Student: The target is a barstar family protein from Vibrionaceae: MRIVIDWKQLSTKSEFYTMFLEQVDAPNWHGRNLDALYDGLLDERLIKLTLPVCFVNKNSSSVKLELECFQQSVFELVDEVASQRKGISLLIEA

The starting nanobody is: QVQLVETGGGLVQPGGSLRLSCTASGFTISKKLSTWYRQAPGKQRELVAVILGYTGSANYTDSVRGRFTISRDNTKNMVYLQMNSLKPEDTAVYYCNVYGTSSWGQGTQVTVSS

Predicted starting complex, target first:
């Protein structure tokens, strides 16, 4: 399974969550914040992923300045999950 | 307190090599995502290489893949960029950044010229 995030297409944090949640068929009540993302990726009871999953981050250098810190937080968060759960990986493409 | 200092830049001929160092003080780089960026005059800052804090996986922009290697030494609190097969288009000021810091160092100039 591939979860593709195209940072060139994102102008807000909300757009990131929409792009992610649609790809994983998350319930409409799923939180739209970093804590919910972390819990959802780590706890298979919250989000059912078809492992192996690669988070493919495209156009990562084209991120809007106001999202730069958020992008790094997403990378850090997914990397932490990948260190704790087999079958999750992160790819960062400029 | 929190400070990042880039060193190791210089003037080098095409095909040459340089090793950049980023020394962190006032905080620990362990388990933190670390990034090298570069900025040429008149251009926007460009991501060059990332090393992930937890898994240690490295990622590179296409133009440097196979030529540059990012690494880190947690005991020395340092991030490195080994640059091989340097090209004139690699000429820029290079900056390091570590997750959770808002400060940028002065950078280190890399000039590749015959």
């Amino acid at each position: 399974m591939r979860i593709v995030i195209d940072w060139k297409q994102l102008s807000t944090k909300s757009e990131f969550y929409t792009m992610f949640l649609e790809q994983v068929d998350a319930p409409n009540w799923h939180g739209r914040n970093l804590d919910a993302l972390y819990d959802g990726l780590l706890d298979e009871r919250l989000i059912k992923l078809t492992l192996p999953v690669c988070f493919v981050n495209k156009n990562s250098s084209s991120v809007k300045l106001e999202l730069e810190c958020f992008q790094q937080s997403v990378f850090e968060l997914v990397d932490e999950v990948a260190s704790q759960r087999k079958g999750i990986s992160l790819l960062i493409e400029a | 307190q929190v400070q990042l200092v880039e060193t190791g830049g210089g003037l080098v001929q095409p095909g040459g090599s340089l090793r950049l160092s980023c020394t962190a003080s006032g905080f620990t780089i362990s388990k933190k995502l670390s990034t090298w960026y570069r900025q040429a005059p008149g251009k926007q800052r460009e991501l060059v290489a990332v090393i992930l804090g937890y898994t240690g996986s490295a990622n590179y922009t296409d133009s440097v893949r196979g030529r540059f290697t990012i690494s880190r030494d947690n005991t020395k609190n340092m991030v490195y960029l080994q640059m091989n097969s340097l090209k004139p288009e690699d000429t820029a000021v290079y900056y390091c950044n570590v997750y959770g810091t808002s400060s940028w160092g002065q950078g280190t100039q890399v000039t590749v010229s015959s």

Tutor: Every structure and binding outcome here comes from prediction rather than measurement.

Student: Numbering each chain sequentially, what do the binder edits T35V, L52I, Y54S and Y99L do?

Tutor: Together they are predicted to destabilize the complex greatly. In the starting binder, the parent for now, Leu52 lies against target Asp79 and Leu90, Tyr54 against target Glu76, Asp79 and Glu80, and Tyr99 against target Gln72, Ser73 and Glu76. Thr35 only grazes the target. Losing two aromatic rings may matter, but the variant has no reliable pose to inspect.

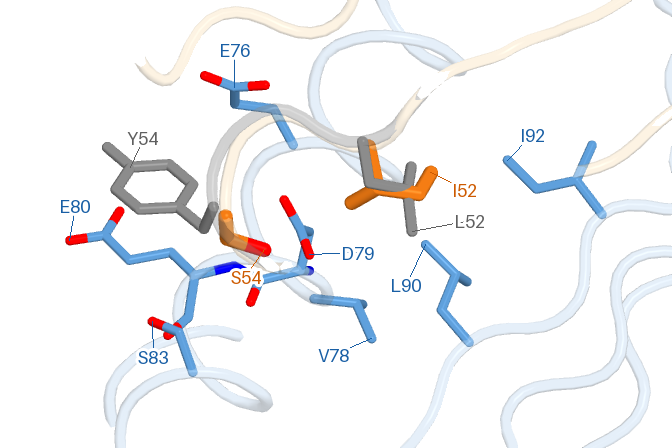
Y54S and L52I are overlaid on the parent's pose near target Asp79, Glu80 and Leu90, with old side chains gray, new ones orange and target residues blue. These views use one predicted model apiece and draw its polar contacts as dashes; a bond that most other predictions lack is treated as absent in the text.

Student: What about T55P?

Tutor: It is computed to be strongly unfavorable, leaving no dependable pose. Binder Thr55, in CDR2, hydrogen-bonds to target Asp79 through both backbone and side chain, and touches target Ala82 and Ser83. Proline has neither an amide hydrogen nor a hydroxyl, so it probably forfeits both bonds.

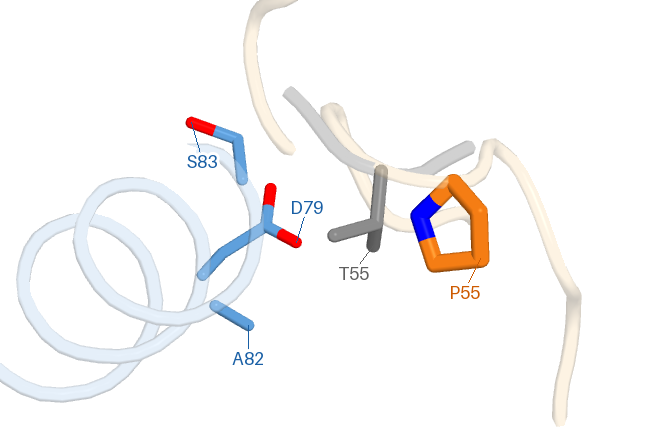
T55P is shown beside target Asp79, Ala82 and Ser83.

Student: And Y54T with N59I?

Tutor: The pair is predicted to destabilize the complex severely, and no trustworthy pose emerges. Threonine probably covers less of the target's acidic helix than Tyr54. Binder Asn59 hydrogen-bonds to the backbone of target Ile92, which isoleucine's side chain cannot do. Either loss could be responsible.

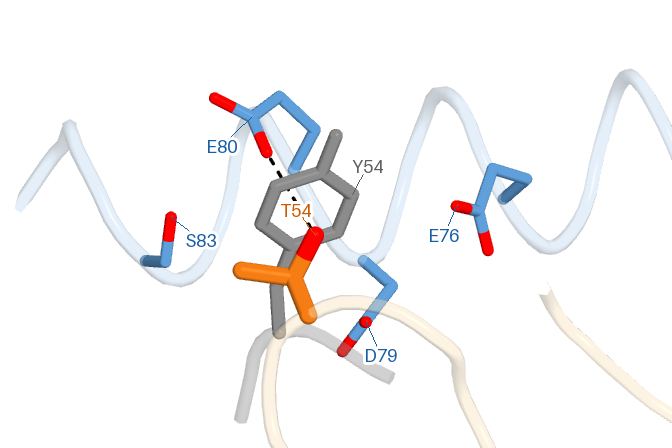
Y54T appears with target Glu76, Asp79 and Glu80.

Student: How do K31G and S34M fare in CDR1?

Tutor: They are computed to be favorable, and both enter the parent. Position 31 only brushes target Glu76 before and after, and position 34 has no lasting contact, so local contacts don't explain the gain.

The pose shifts, however. Binder Leu47 and Asn59 gain packing against target Ala94 and Leu91, while binder Tyr37 and Arg45 lose a hydrogen bond to target Gln72 and a salt bridge to target Glu68, respectively.

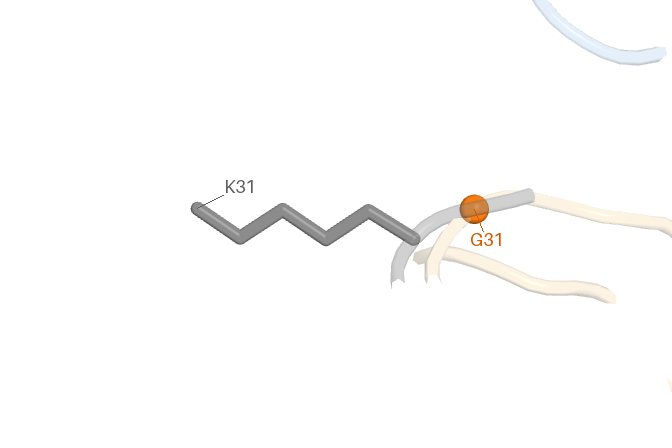
K31G is shown with no target residue near enough to draw.

Student: What happens with G53N and Y54G?

Tutor: This round is predicted to destabilize the complex, so the parent stays. Both positions keep their backbone hydrogen bonds to target Asp79, but Tyr54's packing against target Asp79 and Glu80 disappears. Binder Leu52 and Thr55 also lose some packing, suggesting a looser CDR2 fit.

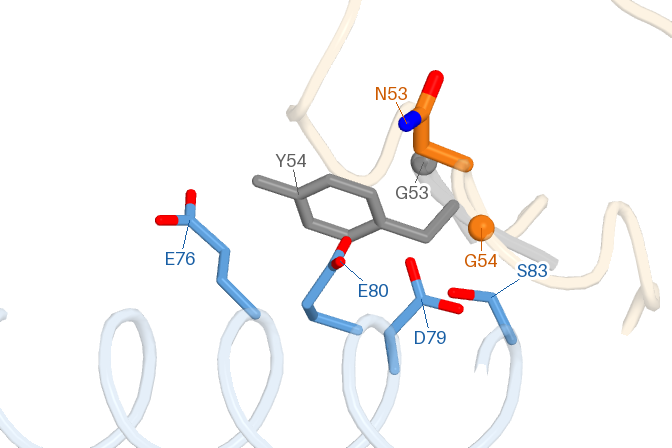
G53N and Y54G are drawn near target Glu76, Asp79 and Glu80.

Student: And Y54S together with Y99N?

Tutor: That combination is computed to be highly unfavorable. Binder Ser54 still contacts target Asp79 and adds a hydrogen bond to target Glu80. In this parent, Tyr99 rests on target Phe75 and Ile92, whereas Asn99 meets target Gln72 and Glu76. Leaving that hydrophobic patch is a plausible cost, though the edits aren't separated.

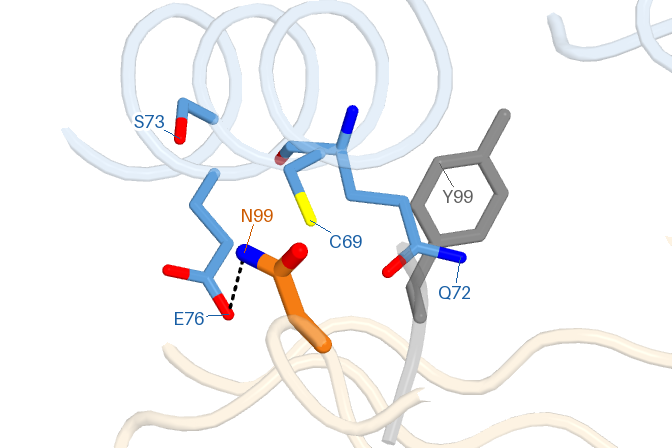
Y99N is shown near target Gln72 and Glu76, with the parent overlaid on the new pose.

Student: What comes of G31N, L52G, Y54I and Y99L?

Tutor: They are predicted to destabilize the complex sharply, with no credible pose. Glycine removes the binder side chain that reaches target Asp79 and Leu90, and both tyrosines become aliphatic. Hydrophobicity alone may not replace their flat rings, but no single edit can be blamed.

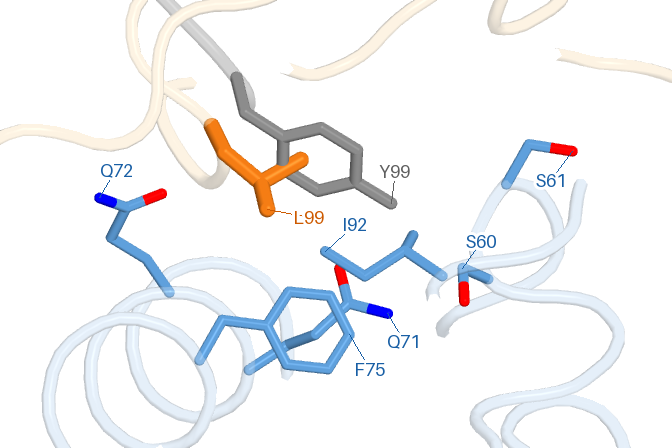
Y99L appears among target Ser60, Phe75 and Ile92.

Student: What does Y54G do alone?

Tutor: It is computed to be very unfavorable. The backbone bond to target Asp79 survives, but packing against target Asp79 and Glu80 goes, and glycine may also loosen the loop. The penalty is milder with G53N present, so binder Asn53 seems to compensate partly, though the contacts don't show how.

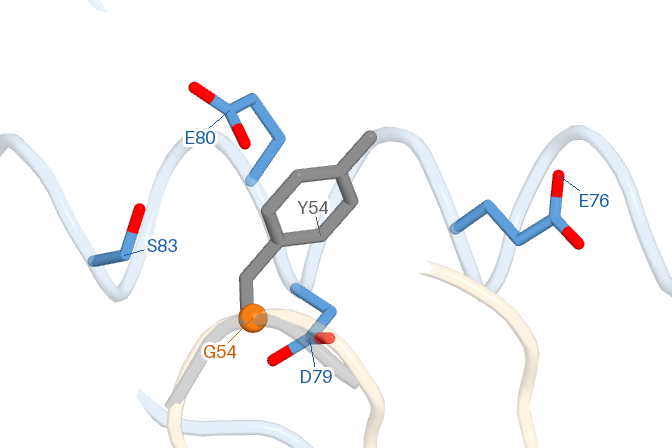
Y54G is drawn beside target Asp79 and Glu80.

Student: How about L52F, Y54S, N59Q and Y99W?

Tutor: This set is predicted to stabilize the complex, and all four edits carry forward. Binder Phe52 keeps leucine's partners and adds target Ile92. The longer Gln59 hydrogen-bonds to the backbone of target Leu90 as well as Ile92. Binder Trp99 retains target Phe75 and Ile92 and hydrogen-bonds to target Gln71, while Ser54 preserves tyrosine's contacts. Larger aromatics plausibly cover the hydrophobic patch better, but the credit belongs to the group.

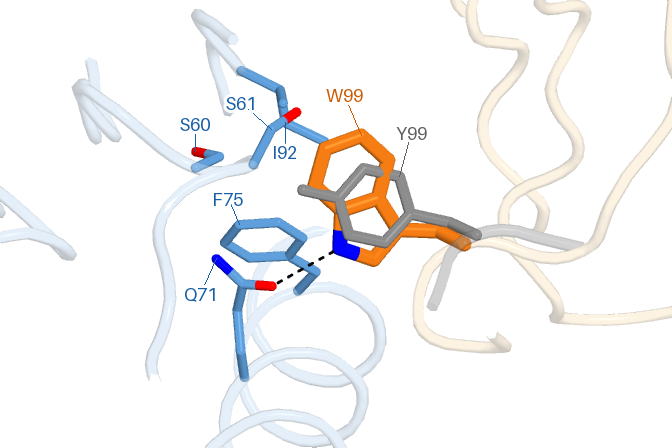
Y99W is shown with target Ser60, Gln71, Phe75 and Ile92.

Student: What does L33F do?

Tutor: It is computed to be favorable and joins the parent. Binder Leu33 touches target Phe75 and Glu76; phenylalanine keeps both and extends to target Asp79, Leu90 and Ile92. The ring appears to bridge the target's helix and strand, outweighing binder Gln59's lost hydrogen bond to target Leu90.

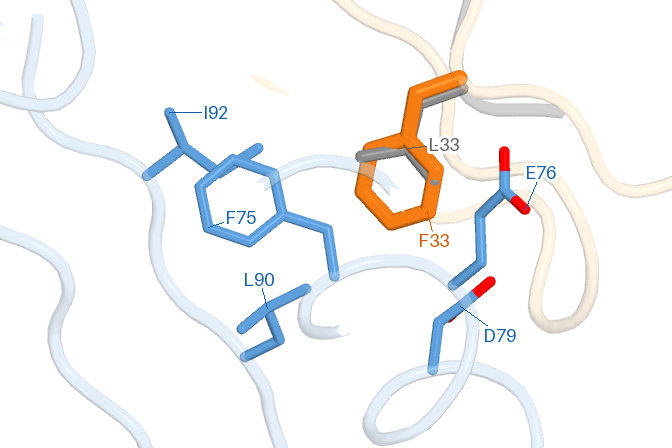
L33F appears with target Phe75, Glu76, Asp79, Leu90 and Ile92.

Student: And G31E, F33K, F52G and V98I?

Tutor: These are predicted to destabilize the complex heavily, and the binder finds no convincing placement. Its positions 31 and 98 have little or no target contact, whereas Phe33 and Phe52 both cover target Leu90 and Ile92. Replacing those rings with a charge and a gap is the likelier cause.

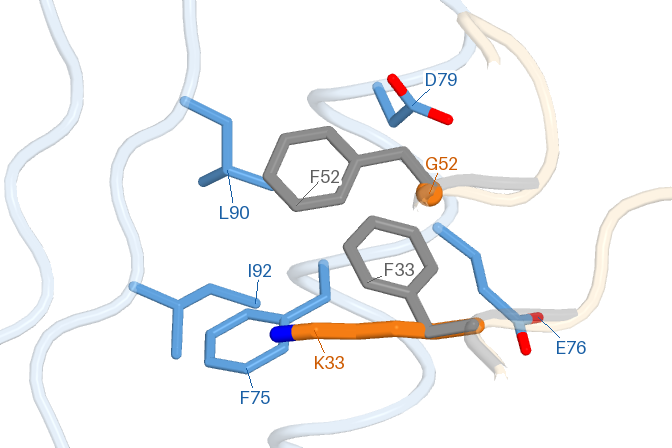
F33K and F52G are overlaid on the parent's pose near target Phe75, Leu90 and Ile92.

Student: What follows from W99F with G100K?

Tutor: The pair is computed to be unfavorable. Binder Phe99 still sits against target Phe75 and Ile92 but, lacking the indole NH, loses the hydrogen bond to target Gln71. Binder Lys100 gains packing and a salt bridge with target Glu68, which glycine hardly reaches. Those additions apparently fail to compensate, or carry costs of their own.

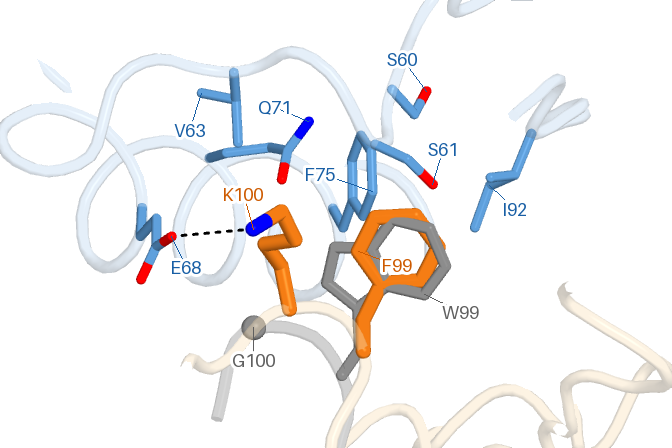
W99F and G100K are drawn with target Glu68, Gln71, Phe75 and Ile92.

Student: How does T55H fare?

Tutor: It is predicted to destabilize the complex greatly. Binder His55 loses both of threonine's hydrogen bonds to target Asp79 and merely skims target Glu76. The pose moves, and binder Phe33 leaves target Asp79, Leu90 and Ile92. Taken with proline, this suggests that the site needs a compact residue able to make both bonds.

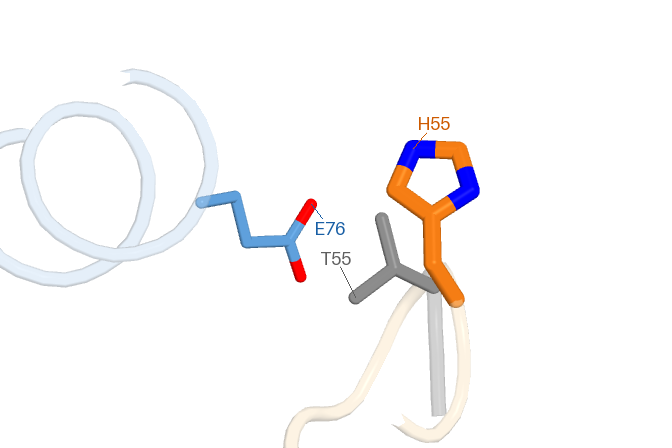
T55H is shown near target Glu76, with the parent overlaid on the new pose.

Student: What about F52Y and T55I?

Tutor: They are computed to be strongly unfavorable, with no reliable pose. Isoleucine branches like threonine but lacks the hydroxyl that bonds to target Asp79. That fits the other replacements of binder Thr55, although the hydroxyl added at position 52 could contribute.

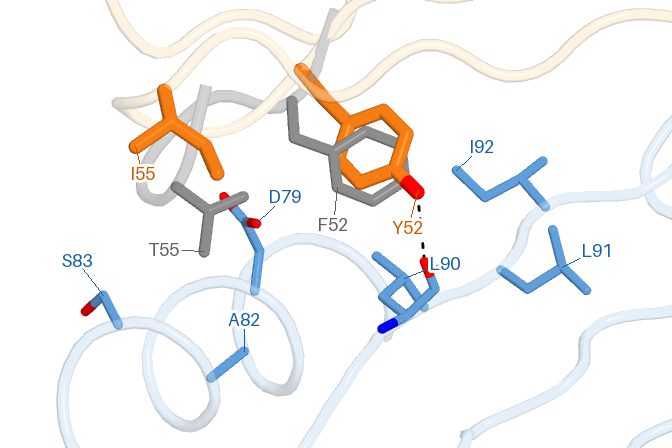
F52Y and T55I appear near target Asp79, Ser83, Leu90 and Ile92.

Student: And F52Y paired with F33L?

Tutor: This round is predicted to destabilize the complex. Binder Tyr52 keeps its packing and adds hydrogen bonds to the backbone of target Leu90 and Ile92, but Leu33 no longer reaches those residues or target Asp79. Reversing the favorable L33F edit probably explains the loss; tyrosine's own effect remains unresolved.

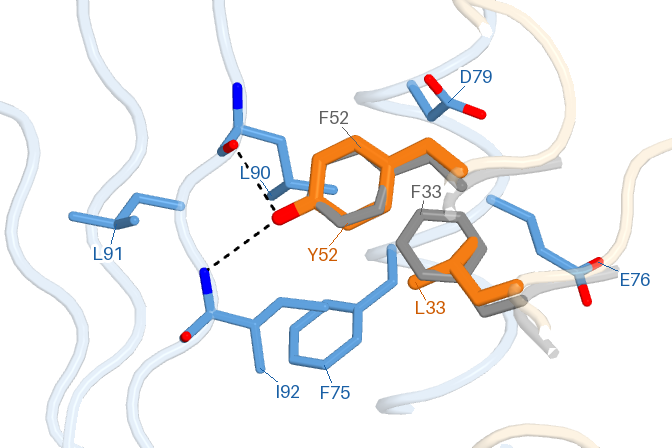
F33L and F52Y are shown with target Phe75, Asp79, Leu90 and Ile92.

Student: What do T28Q, G31S, Q59N and W99F give?

Tutor: The set is computed to be highly unfavorable. Binder Gln28 and Ser31 make no persistent target contact. The shorter Asn59 keeps its bond to the backbone of target Ile92 but stops packing against that residue, and Phe99 loses tryptophan's contacts with target Ser60 and Gln71. These small losses may add up, though they don't clearly explain so large a drop.

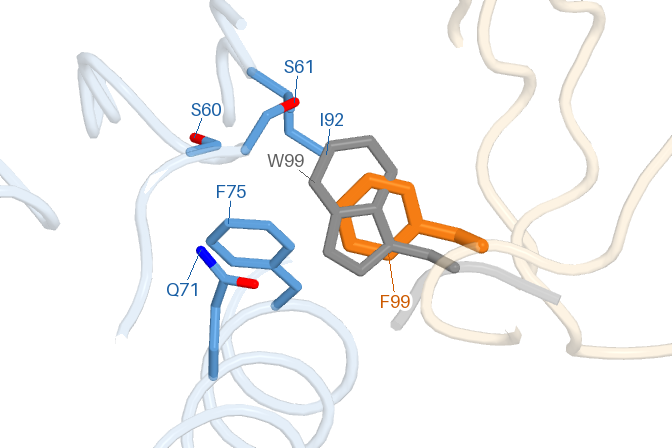
W99F is drawn among target Ser60, Gln71, Phe75 and Ile92.

Student: How about G56N, Q59N, W99G and G100N?

Tutor: Together they are predicted to destabilize the complex severely. Binder Gly99 loses all of tryptophan's contacts, Asn59 again packs less, and Asn56 has no steady partner. Binder Phe33 also slips off target Glu76, Asp79 and Leu90. A new hydrogen bond from Asn100 to target Gln71 seems a poor substitute for so much packing.

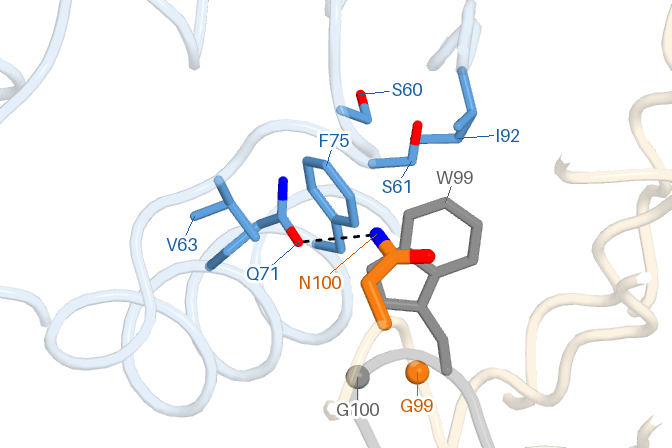
W99G and G100N appear with target Ser60, Gln71, Phe75 and Ile92.

Student: And S54G?

Tutor: It is computed to be unfavorable, so the parent keeps serine. Glycine retains the backbone bond to target Asp79 but loses the packing, and binder Gly53 loses its own bond to that aspartate. As with Y54G, a side chain here seems to help seat the loop.

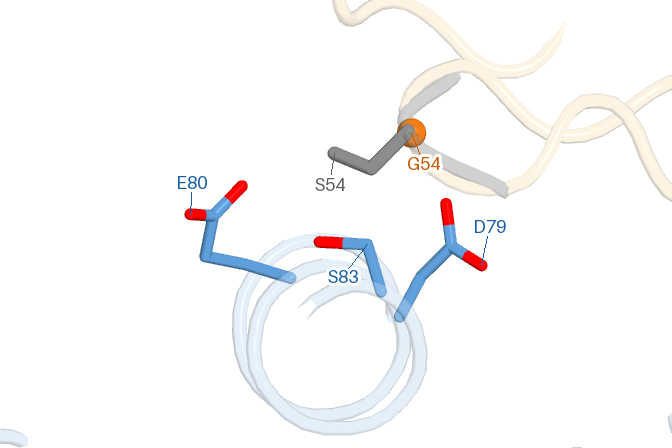
S54G is shown beside target Asp79, Glu80 and Ser83.

Student: Which design comes out best overall?

Tutor: The one carrying K31G, L33F, S34M, L52F, Y54S, N59Q and Y99W. These edits are predicted to stabilize the complex greatly relative to the start, with a confidently modelled interface.

Its sequence is: QVQLVETGGGLVQPGGSLRLSCTASGFTISGKFMTWYRQAPGKQRELVAVIFGSTGSAQYTDSVRGRFTISRDNTKNMVYLQMNSLKPEDTAVYYCNVWGTSSWGQGTQVTVSS

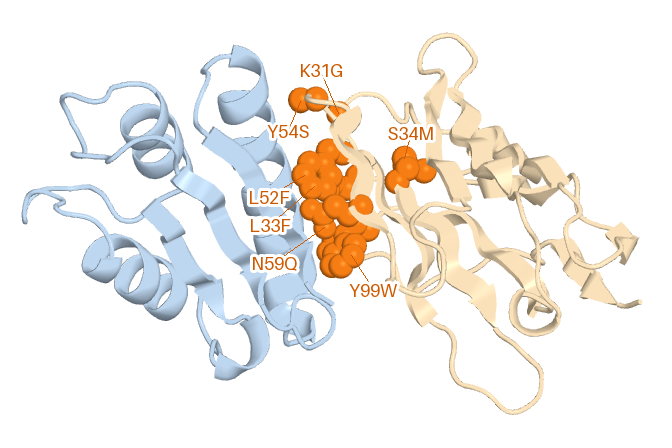
The whole final complex shows the target in pale blue and the binder in pale orange, with side chains that differ from the start as orange spheres.

Student: What does this target want from a binder?

Tutor: The predictions favor aromatic cover over target Phe75, Leu90 and Ile92, supplied by binder Phe33, Phe52 and Trp99, with the tryptophan also hydrogen-bonding to target Gln71. Binder Gln59 offers an amide to the backbone of the target's strand. Of these, only Phe33 has its benefit isolated by a single edit.

They also favor a CDR2 loop that holds target Asp79 through the backbones of binder positions 53 to 55. That calls for threonine at 55, with its extra hydrogen bond, and a side chain such as serine or tyrosine at 54.

They argue against glycine at 54, against proline or bulkier residues at 55, and against combinations that strip away the rings at 33, 52 or 99. Extra hydrogen bonds or a salt bridge do not rescue the variants that shrink those aromatic side chains.